Designing an antibody against an ArsR family transcriptional regulator

The target, an ArsR family transcriptional regulator from Gammaproteobacteria: MELETVAKVLKELGHPVRLKVYKEITKAGYTGIPVGDIQAKVNIPASTLTHHISALVSAKLVKQRRVGRVLFCAIEYGALEAVIEYLTSECCINEQPTDQ

The starting antibody Fv, numbered sequentially along each chain: VH: QVQLVQSGAEVKKPGSSVKVSCKASGGSVSEYEIGWVRQAPGQGLEWVGSVFELHGMRNYARKFQGRVTITADKSSNIAYMELTSLRFEDTAVYYCARKDHGWETSTDVSSNDAMDVWGQGTTVTVSS VL: QSALTQPPSASGSPGQSVTISCTGTYNDPDLFDSVSWYQQHAGKVPKLMIFEVSKRASGVPDRFSGSKSGNTASLTVSGLQAEDEADYYCSSLGDDANTTVFGGGTKLTVL

Co-folded model of the target and the binder:
Amino acid sequence: MELETVAKVLKELGHPVRLKVYKEITKAGYTGIPVGDIQAKVNIPASTLTHHISALVSAKLVKQRRVGRVLFCAIEYGALEAVIEYLTSECCINEQPTDQ
Amino acid sequence: QVQLVQSGAEVKKPGSSVKVSCKASGGSVSEYEIGWVRQAPGQGLEWVGSVFELHGMRNYARKFQGRVTITADKSSNIAYMELTSLRFEDTAVYYCARKDHGWETSTDVSSNDAMDVWGQGTTVTVSS
Amino acid sequence: QSALTQPPSASGSPGQSVTISCTGTYNDPDLFDSVSWYQQHAGKVPKLMIFEVSKRASGVPDRFSGSKSGNTASLTVSGLQAEDEADYYCSSLGDDANTTVFGGGTKLTVL
């Protein structure tokens, strides 16, 4: 994952309300959670929630599934895992041995 | 690839019940919607109902409400349609079919409600 | 009775184009964006041809096309061939968006 992509994901998650939305989706697991249920739990206007969900989808953090009239959101696990790997990889590779 | 294989033909009396099975292979019956469609001799296709086990969703056509029960058993990978209080007009070929509602990572969430995989059909004959 | 109306028959000569209509009674035409089309040869299992108004199922030739305007969807078969002779059904979500409905079917005859 490239630096700019990692930065975008972190920027999108750095929104307190959006992070709260993300957490409710995380709690739902693989089954996902209907958008209406997210709205009830986060208590924000529908248009505001749609904007936050669109940002999460654009960042590849959330995926959606439509079944009839119900729109489910679930975590797209790979993107977050790649960001975590980016942040934690290459730890200490420039550290010099100090013993003699 | 996903395949749906249905149980064999049934001959039933009026007032009795039938339970048709639909075994999935190459995929999990719980992770997509399994619909049931019937076709009486010389007639068109008629929706009976569906189950989407993952989401706990069941929908029945109004005509069959109260007489049909559609279930899916994840452990055996079999979906079932049970139709009770059989009448002569219930004589038909009964198909199971998959609706695969994909997860999407774009902002354009499609309404893919099509039945892309069909079982071979199960003939149910109601006669006295 | 279906919630979708199709003509009972249609016909054309080889090489011509034929259009089959499918009309719903939706208060919200956007529910009809889920329309799909099935081909059924005599004695065979239905086969998905078109989904989401205009998308072709895998392996379906590009001479099959779909469109929608308001509450009317259309299946067009261009370059008509003998093997296209079959029954064609449209299908879509019902008004409640919880159920599926079928049209009555159209018998396509190749002359």

All structures and changes in binding described here are computed predictions, not measurements.

1. What does heavy-chain E104→Y + T107→Y do in CDR-H3, where E104 makes a backbone-to-backbone hydrogen bond with target Q64 and T107 rests against target V57? Prediction: the pair is neutral, so the starting design remains the template. Heavy-chain Y104 keeps the bond, Y107 meets target S54 instead, and heavy-chain T105 gains contact with target K63. A backbone bond needs no particular side chain, which may explain the tolerance at 104.

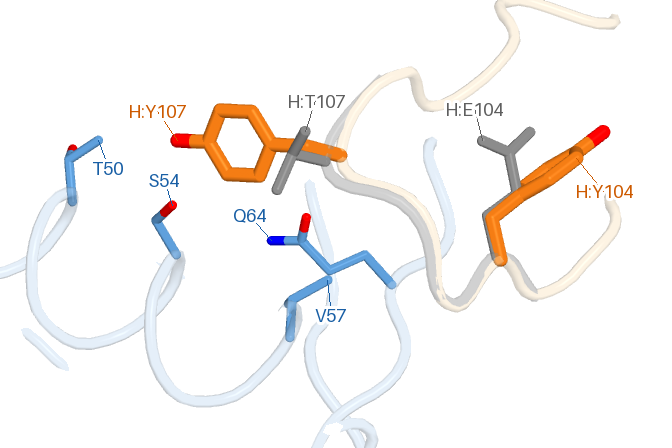
Heavy-chain E104→Y + T107→Y, with old side chains in gray, new ones in orange, and target T50, S54, V57 and Q64 in blue. Only one of the repeated predictions is pictured each time, with dashes for its possible hydrogen bonds; only those that persist from model to model count as bonds in the text.

2. How does heavy-chain E104→D + S111→H fare, shortening the residue bonded to target Q64 and enlarging one that only grazes target R66? Prediction: this variant is deleterious and is dropped. The backbone bond survives and the histidine settles against R66, so the contacts do not explain the decline, and neither substitution can be singled out.

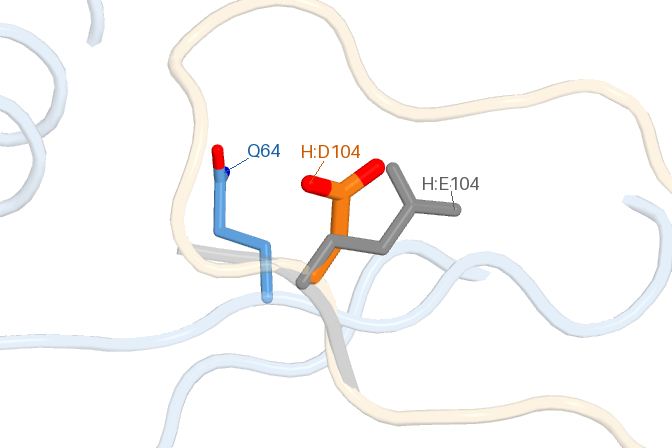
Heavy-chain E104→D beside target Q64.

3. Heavy-chain W103 lies against target T31, K63, Q64, R65, F72, C73 and A74, while light-chain L93 touches target G68. What follows from heavy-chain W103→Q + light-chain L93→M? Prediction: the combination is severely damaging, and the template stays. The antibody can no longer be placed reliably on the target. Losing the broad indole surface is a plausible cause, although the methionine may contribute.

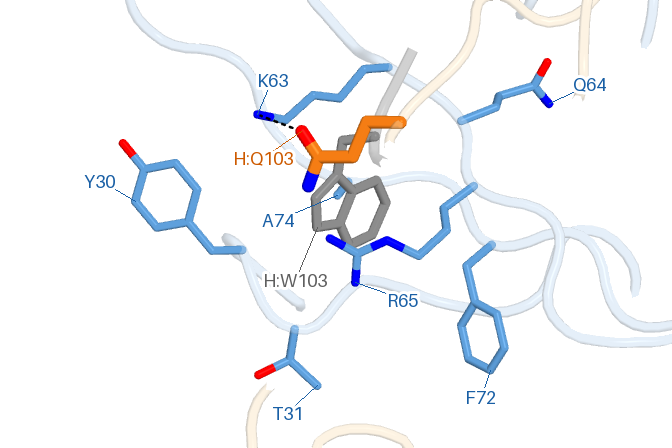
Heavy-chain W103→Q with target Y30, T31, K63, Q64, R65, F72 and A74.

4. Heavy-chain H101 contacts target R65 and V67, has a backbone hydrogen bond to R65, and also bonds to the backbone of target R66. What is the effect of H101→Y? Prediction: it is harmful, so histidine stays. Tyrosine keeps the bond to R65 and lies against all three residues, but loses the bond to R66. The imidazole probably offers a polar geometry that a longer phenol cannot reproduce.

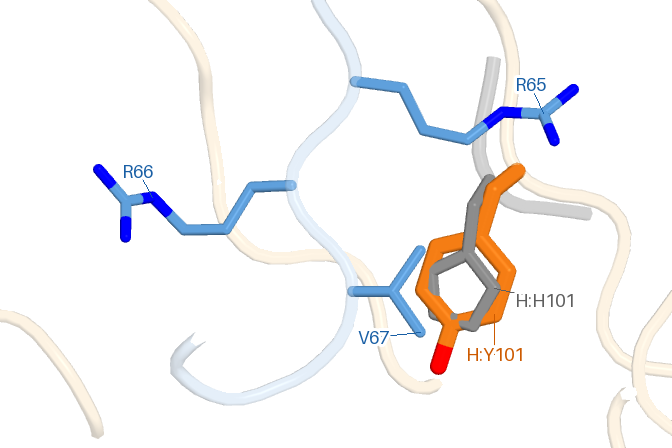
Heavy-chain H101→Y beside target R65, R66 and V67.

5. What about heavy-chain S111→Y, at the serine that just brushes target R66? Prediction: the substitution is beneficial, and this variant becomes the template. Tyrosine lies against target R66 and G68, and neighboring heavy-chain N112 gains a hydrogen bond to the R66 backbone. The ring may cover surface that serine cannot reach. Histidine, tried earlier alongside another substitution, reaches only R66.

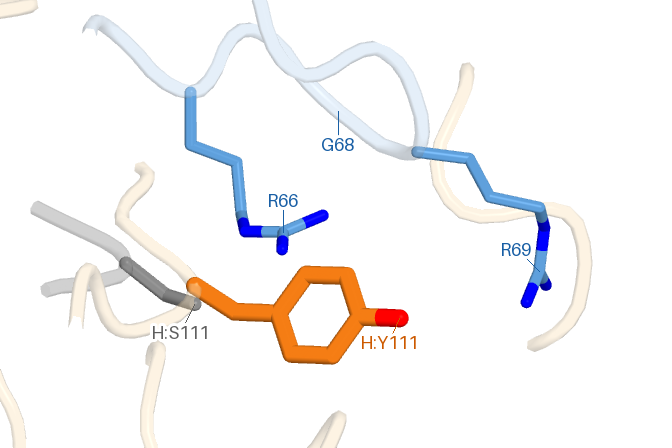
Heavy-chain S111→Y with target R66, G68 and R69.

6. Heavy-chain V109 touches target R66 and L71 and has a backbone hydrogen bond to R66, whereas light-chain T100 has no consistent target contact. How does heavy-chain V109→P + light-chain T100→Y compare? Prediction: together they are deleterious, and the template is unchanged. Proline keeps the bond and contacts target Q64 and L71, the tyrosine finds no partner, and light-chain L93 gains contact with target G68. However, heavy-chain Y111 leaves G68, and heavy-chain T105 and N112 lose their bonds to target K60 and R66. Either substitution could be responsible.

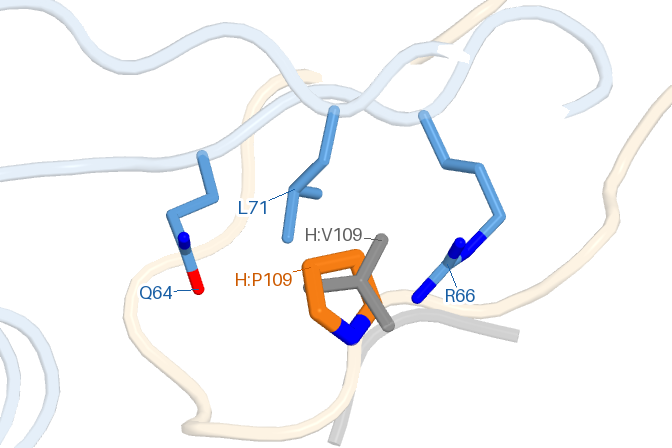
Heavy-chain V109→P beside target Q64, R66 and L71.

7. What does light-chain T100→Y do alone, given that the threonine has no regular partner on the target? Prediction: it is harmful and is set aside. Tyrosine makes no lasting contact either. Heavy-chain E31 and light-chain A97 gain hydrogen bonds to target Y30 and R69, but heavy-chain V109 loses its bond to target R66, and heavy-chain L54 and Y111 part from target T31 and G68. The extra bulk may act indirectly by shifting nearby loops, which could also account for the previous result.

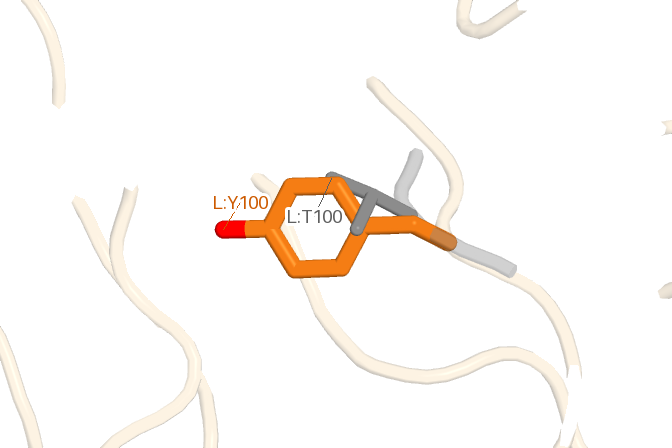
Light-chain T100→Y, with no target residue near enough to draw.

8. Light-chain A97 sits against target G68 and R69. What happens when A97→G removes its methyl group? Prediction: the change is tolerated, with no clear gain, and is not adopted here. Glycine exchanges those contacts for a backbone-to-backbone hydrogen bond with R69. Light-chain L93 picks up G68, while heavy-chain W103 loses target C73. The gains and losses appear to cancel.

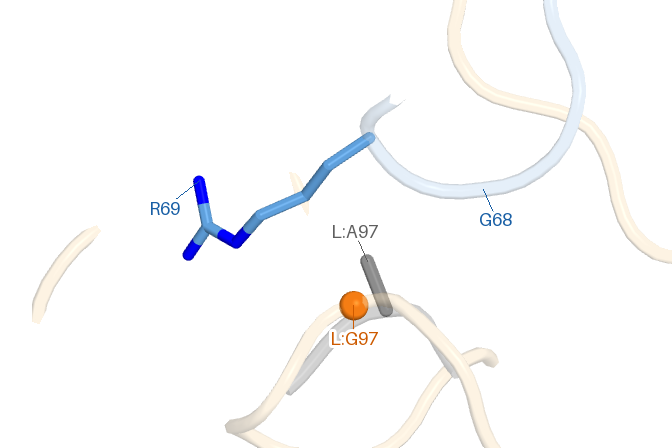
Light-chain A97→G next to target G68 and R69.

9. Heavy-chain S106 skims target V57 and Q64, and light-chain D30 has no stable contact. What comes of heavy-chain S106→T + light-chain D30→E? Prediction: the pair is harmless but leaves the template as it is. Threonine skims the same residues, and glutamate does not engage the target. Such conservative substitutions at the rim probably alter too little to matter.

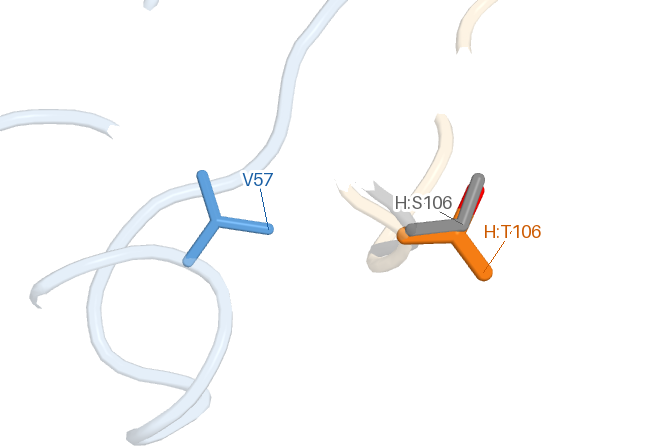
Heavy-chain S106→T near target V57.

10. And light-chain D30→E by itself, at that unengaged CDR-L1 position? Prediction: the effect is neutral, and aspartate is retained. The longer side chain carries the same charge and still finds no steady partner, which probably explains the result.

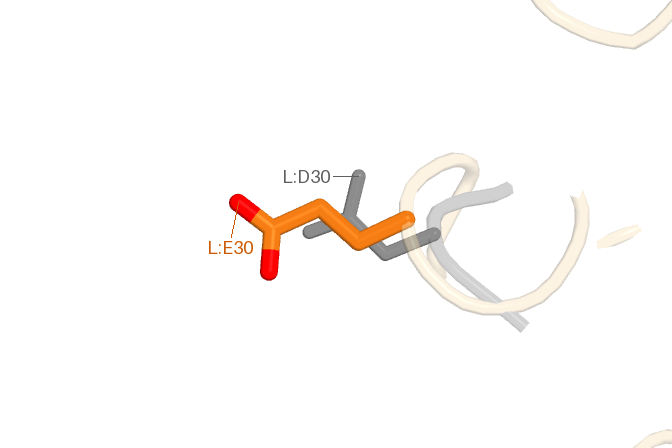
Light-chain D30→E, with no target residue within drawing range.

11. What does heavy-chain V109→P + light-chain A97→G do, replacing the valine on target R66 and L71 and the alanine on target G68 and R69? Prediction: the combination is advantageous, and both substitutions enter the template. Proline contacts target Q64 and L71 and keeps the backbone bond to R66, while glycine bonds to the R69 backbone. Heavy-chain D108 gains a backbone hydrogen bond to Q64 and a salt bridge with R66, and heavy-chain Y111 reaches R69, though heavy-chain T105 loses its bond to target K60. Proline restricts the backbone and may hold CDR-H3 in a shape that presents D108. Glycine alone is neutral, but proline is never tried alone, so the gain may need both.

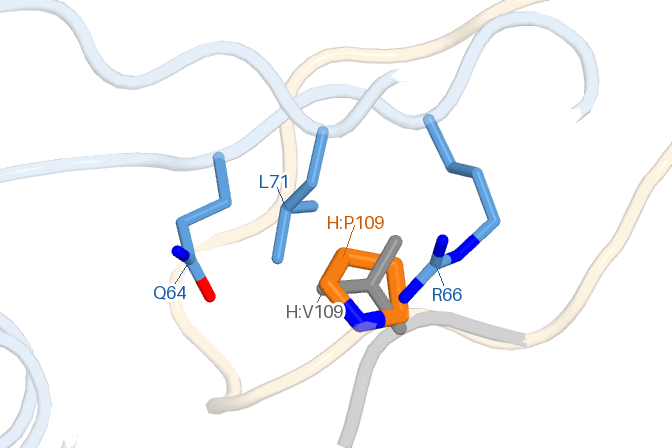
Heavy-chain V109→P with target Q64, R66 and L71.

12. Light-chain D28 makes only glancing contact with target R69. How does D28→Y fare? Prediction: it is tolerated, without displacing the template. Tyrosine has no persistent contact, and R69 loses both its contact with heavy-chain Y111 and its backbone hydrogen bond from light-chain D95. Those particular interactions may contribute little.

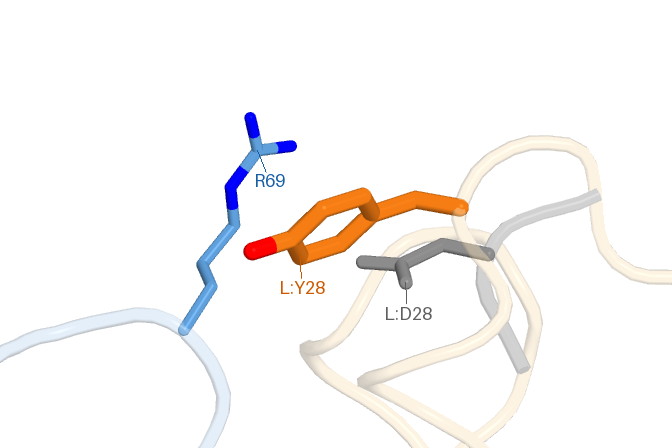
Light-chain D28→Y near target R69.

13. What is the effect of light-chain L93→I, which swaps the leucine against target G68 for its isomer? Prediction: the swap is deleterious, so leucine remains. Isoleucine still touches G68, but heavy-chain Y111 loses target R69 and heavy-chain N112 loses its bond to the target R66 backbone. Branching closer to the main chain may nudge the adjacent CDR-H3 out of position.

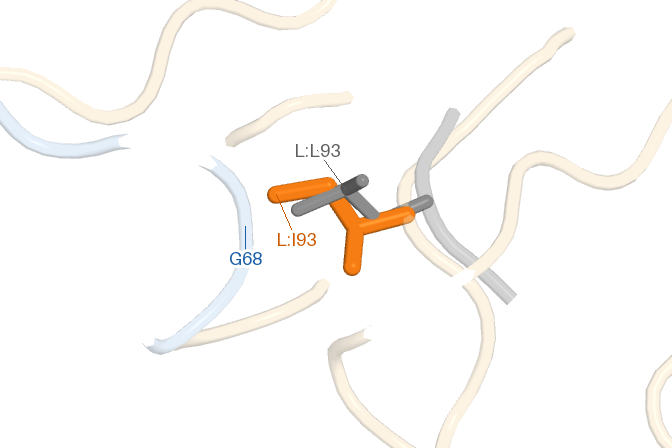
Light-chain L93→I beside target G68.

14. Heavy-chain P109 rests on target Q64 and L71, with a backbone bond to target R66. What does P109→Y bring? Prediction: this variant is strongly harmful and is discarded. Tyrosine has no settled contact, and heavy-chain D108 loses its bond to Q64 and its salt bridge with R66, although heavy-chain F52 gains target R65. Since valine and proline both fit here, the likely problem is a ring too large for the site.

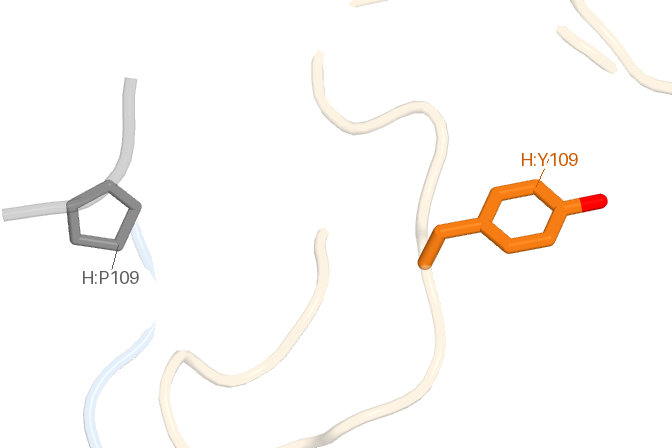
Heavy-chain P109→Y, with the old binder overlaid on the new pose and no target residue close enough to draw.

15. Heavy-chain H55 touches target T31 and F72 and hydrogen-bonds to target R65, while light-chain L31 leans on target R69. What results from heavy-chain H55→F + light-chain L31→F? Prediction: the pair is highly damaging and is not kept. Heavy-chain F55 retains T31 and F72 but cannot make the hydrogen bond, and light-chain F31 hardly reaches R69. Heavy-chain H101 no longer lies against R65, and heavy-chain Y111 leaves target G68 and R69. New contacts, from Y111 bonding to target R66 and light-chain N98 meeting R69, apparently fail to compensate. The missing histidine bond is a plausible cause, but the substitutions are not separated.

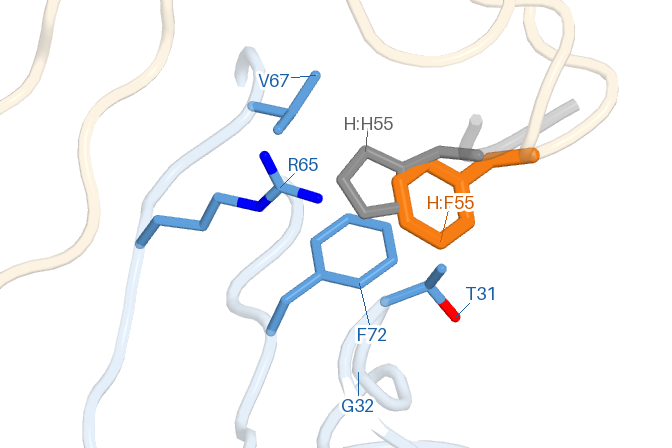
Heavy-chain H55→F with target T31, G32, R65, V67 and F72.

The best design overall carries heavy-chain V109→P + heavy-chain S111→Y + light-chain A97→G, and is predicted to bind far better than the starting antibody.

Its sequence: VH: QVQLVQSGAEVKKPGSSVKVSCKASGGSVSEYEIGWVRQAPGQGLEWVGSVFELHGMRNYARKFQGRVTITADKSSNIAYMELTSLRFEDTAVYYCARKDHGWETSTDPSYNDAMDVWGQGTTVTVSS VL: QSALTQPPSASGSPGQSVTISCTGTYNDPDLFDSVSWYQQHAGKVPKLMIFEVSKRASGVPDRFSGSKSGNTASLTVSGLQAEDEADYYCSSLGDDGNTTVFGGGTKLTVL

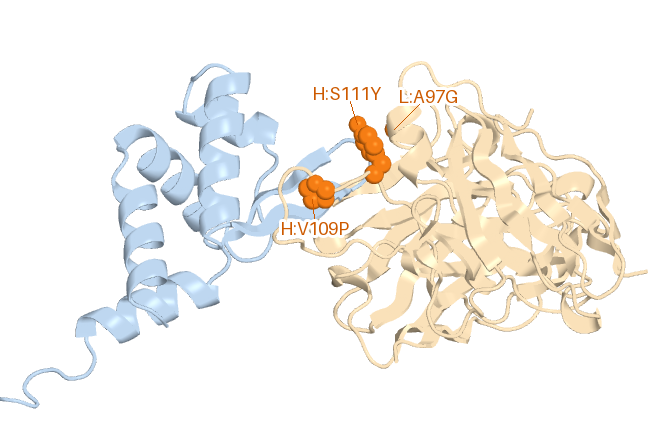
The whole final complex, with the target in pale blue, the binder in pale orange, and side chains that differ from the start as orange spheres.

The predictions favor a binder that follows the target's strand and loop from K63 to R69 with backbone hydrogen bonds while covering nearby T31, L71 and F72. CDR-H3 carries most of this interface. On the heavy chain, the favored pattern is a broad aromatic at 103, a hydrogen-bonding histidine at 101 and probably at 55, an acid at 108 facing target R66, a compact residue at 109 and tyrosine at 111. Heavy-chain F52 and M57, never varied, cover target V67.

On the light chain, the predictions favor leucine at 93 against target G68 and, in company with heavy-chain P109, glycine at 97 beside target R69. They argue against tyrosine at heavy-chain 101 or 109 or light-chain 100, and against isoleucine at light-chain 93. Paired substitutions also suggest caution in replacing heavy-chain W103 or H55. Even a residue that does not touch the target deserves care, since it may shift the loops that do.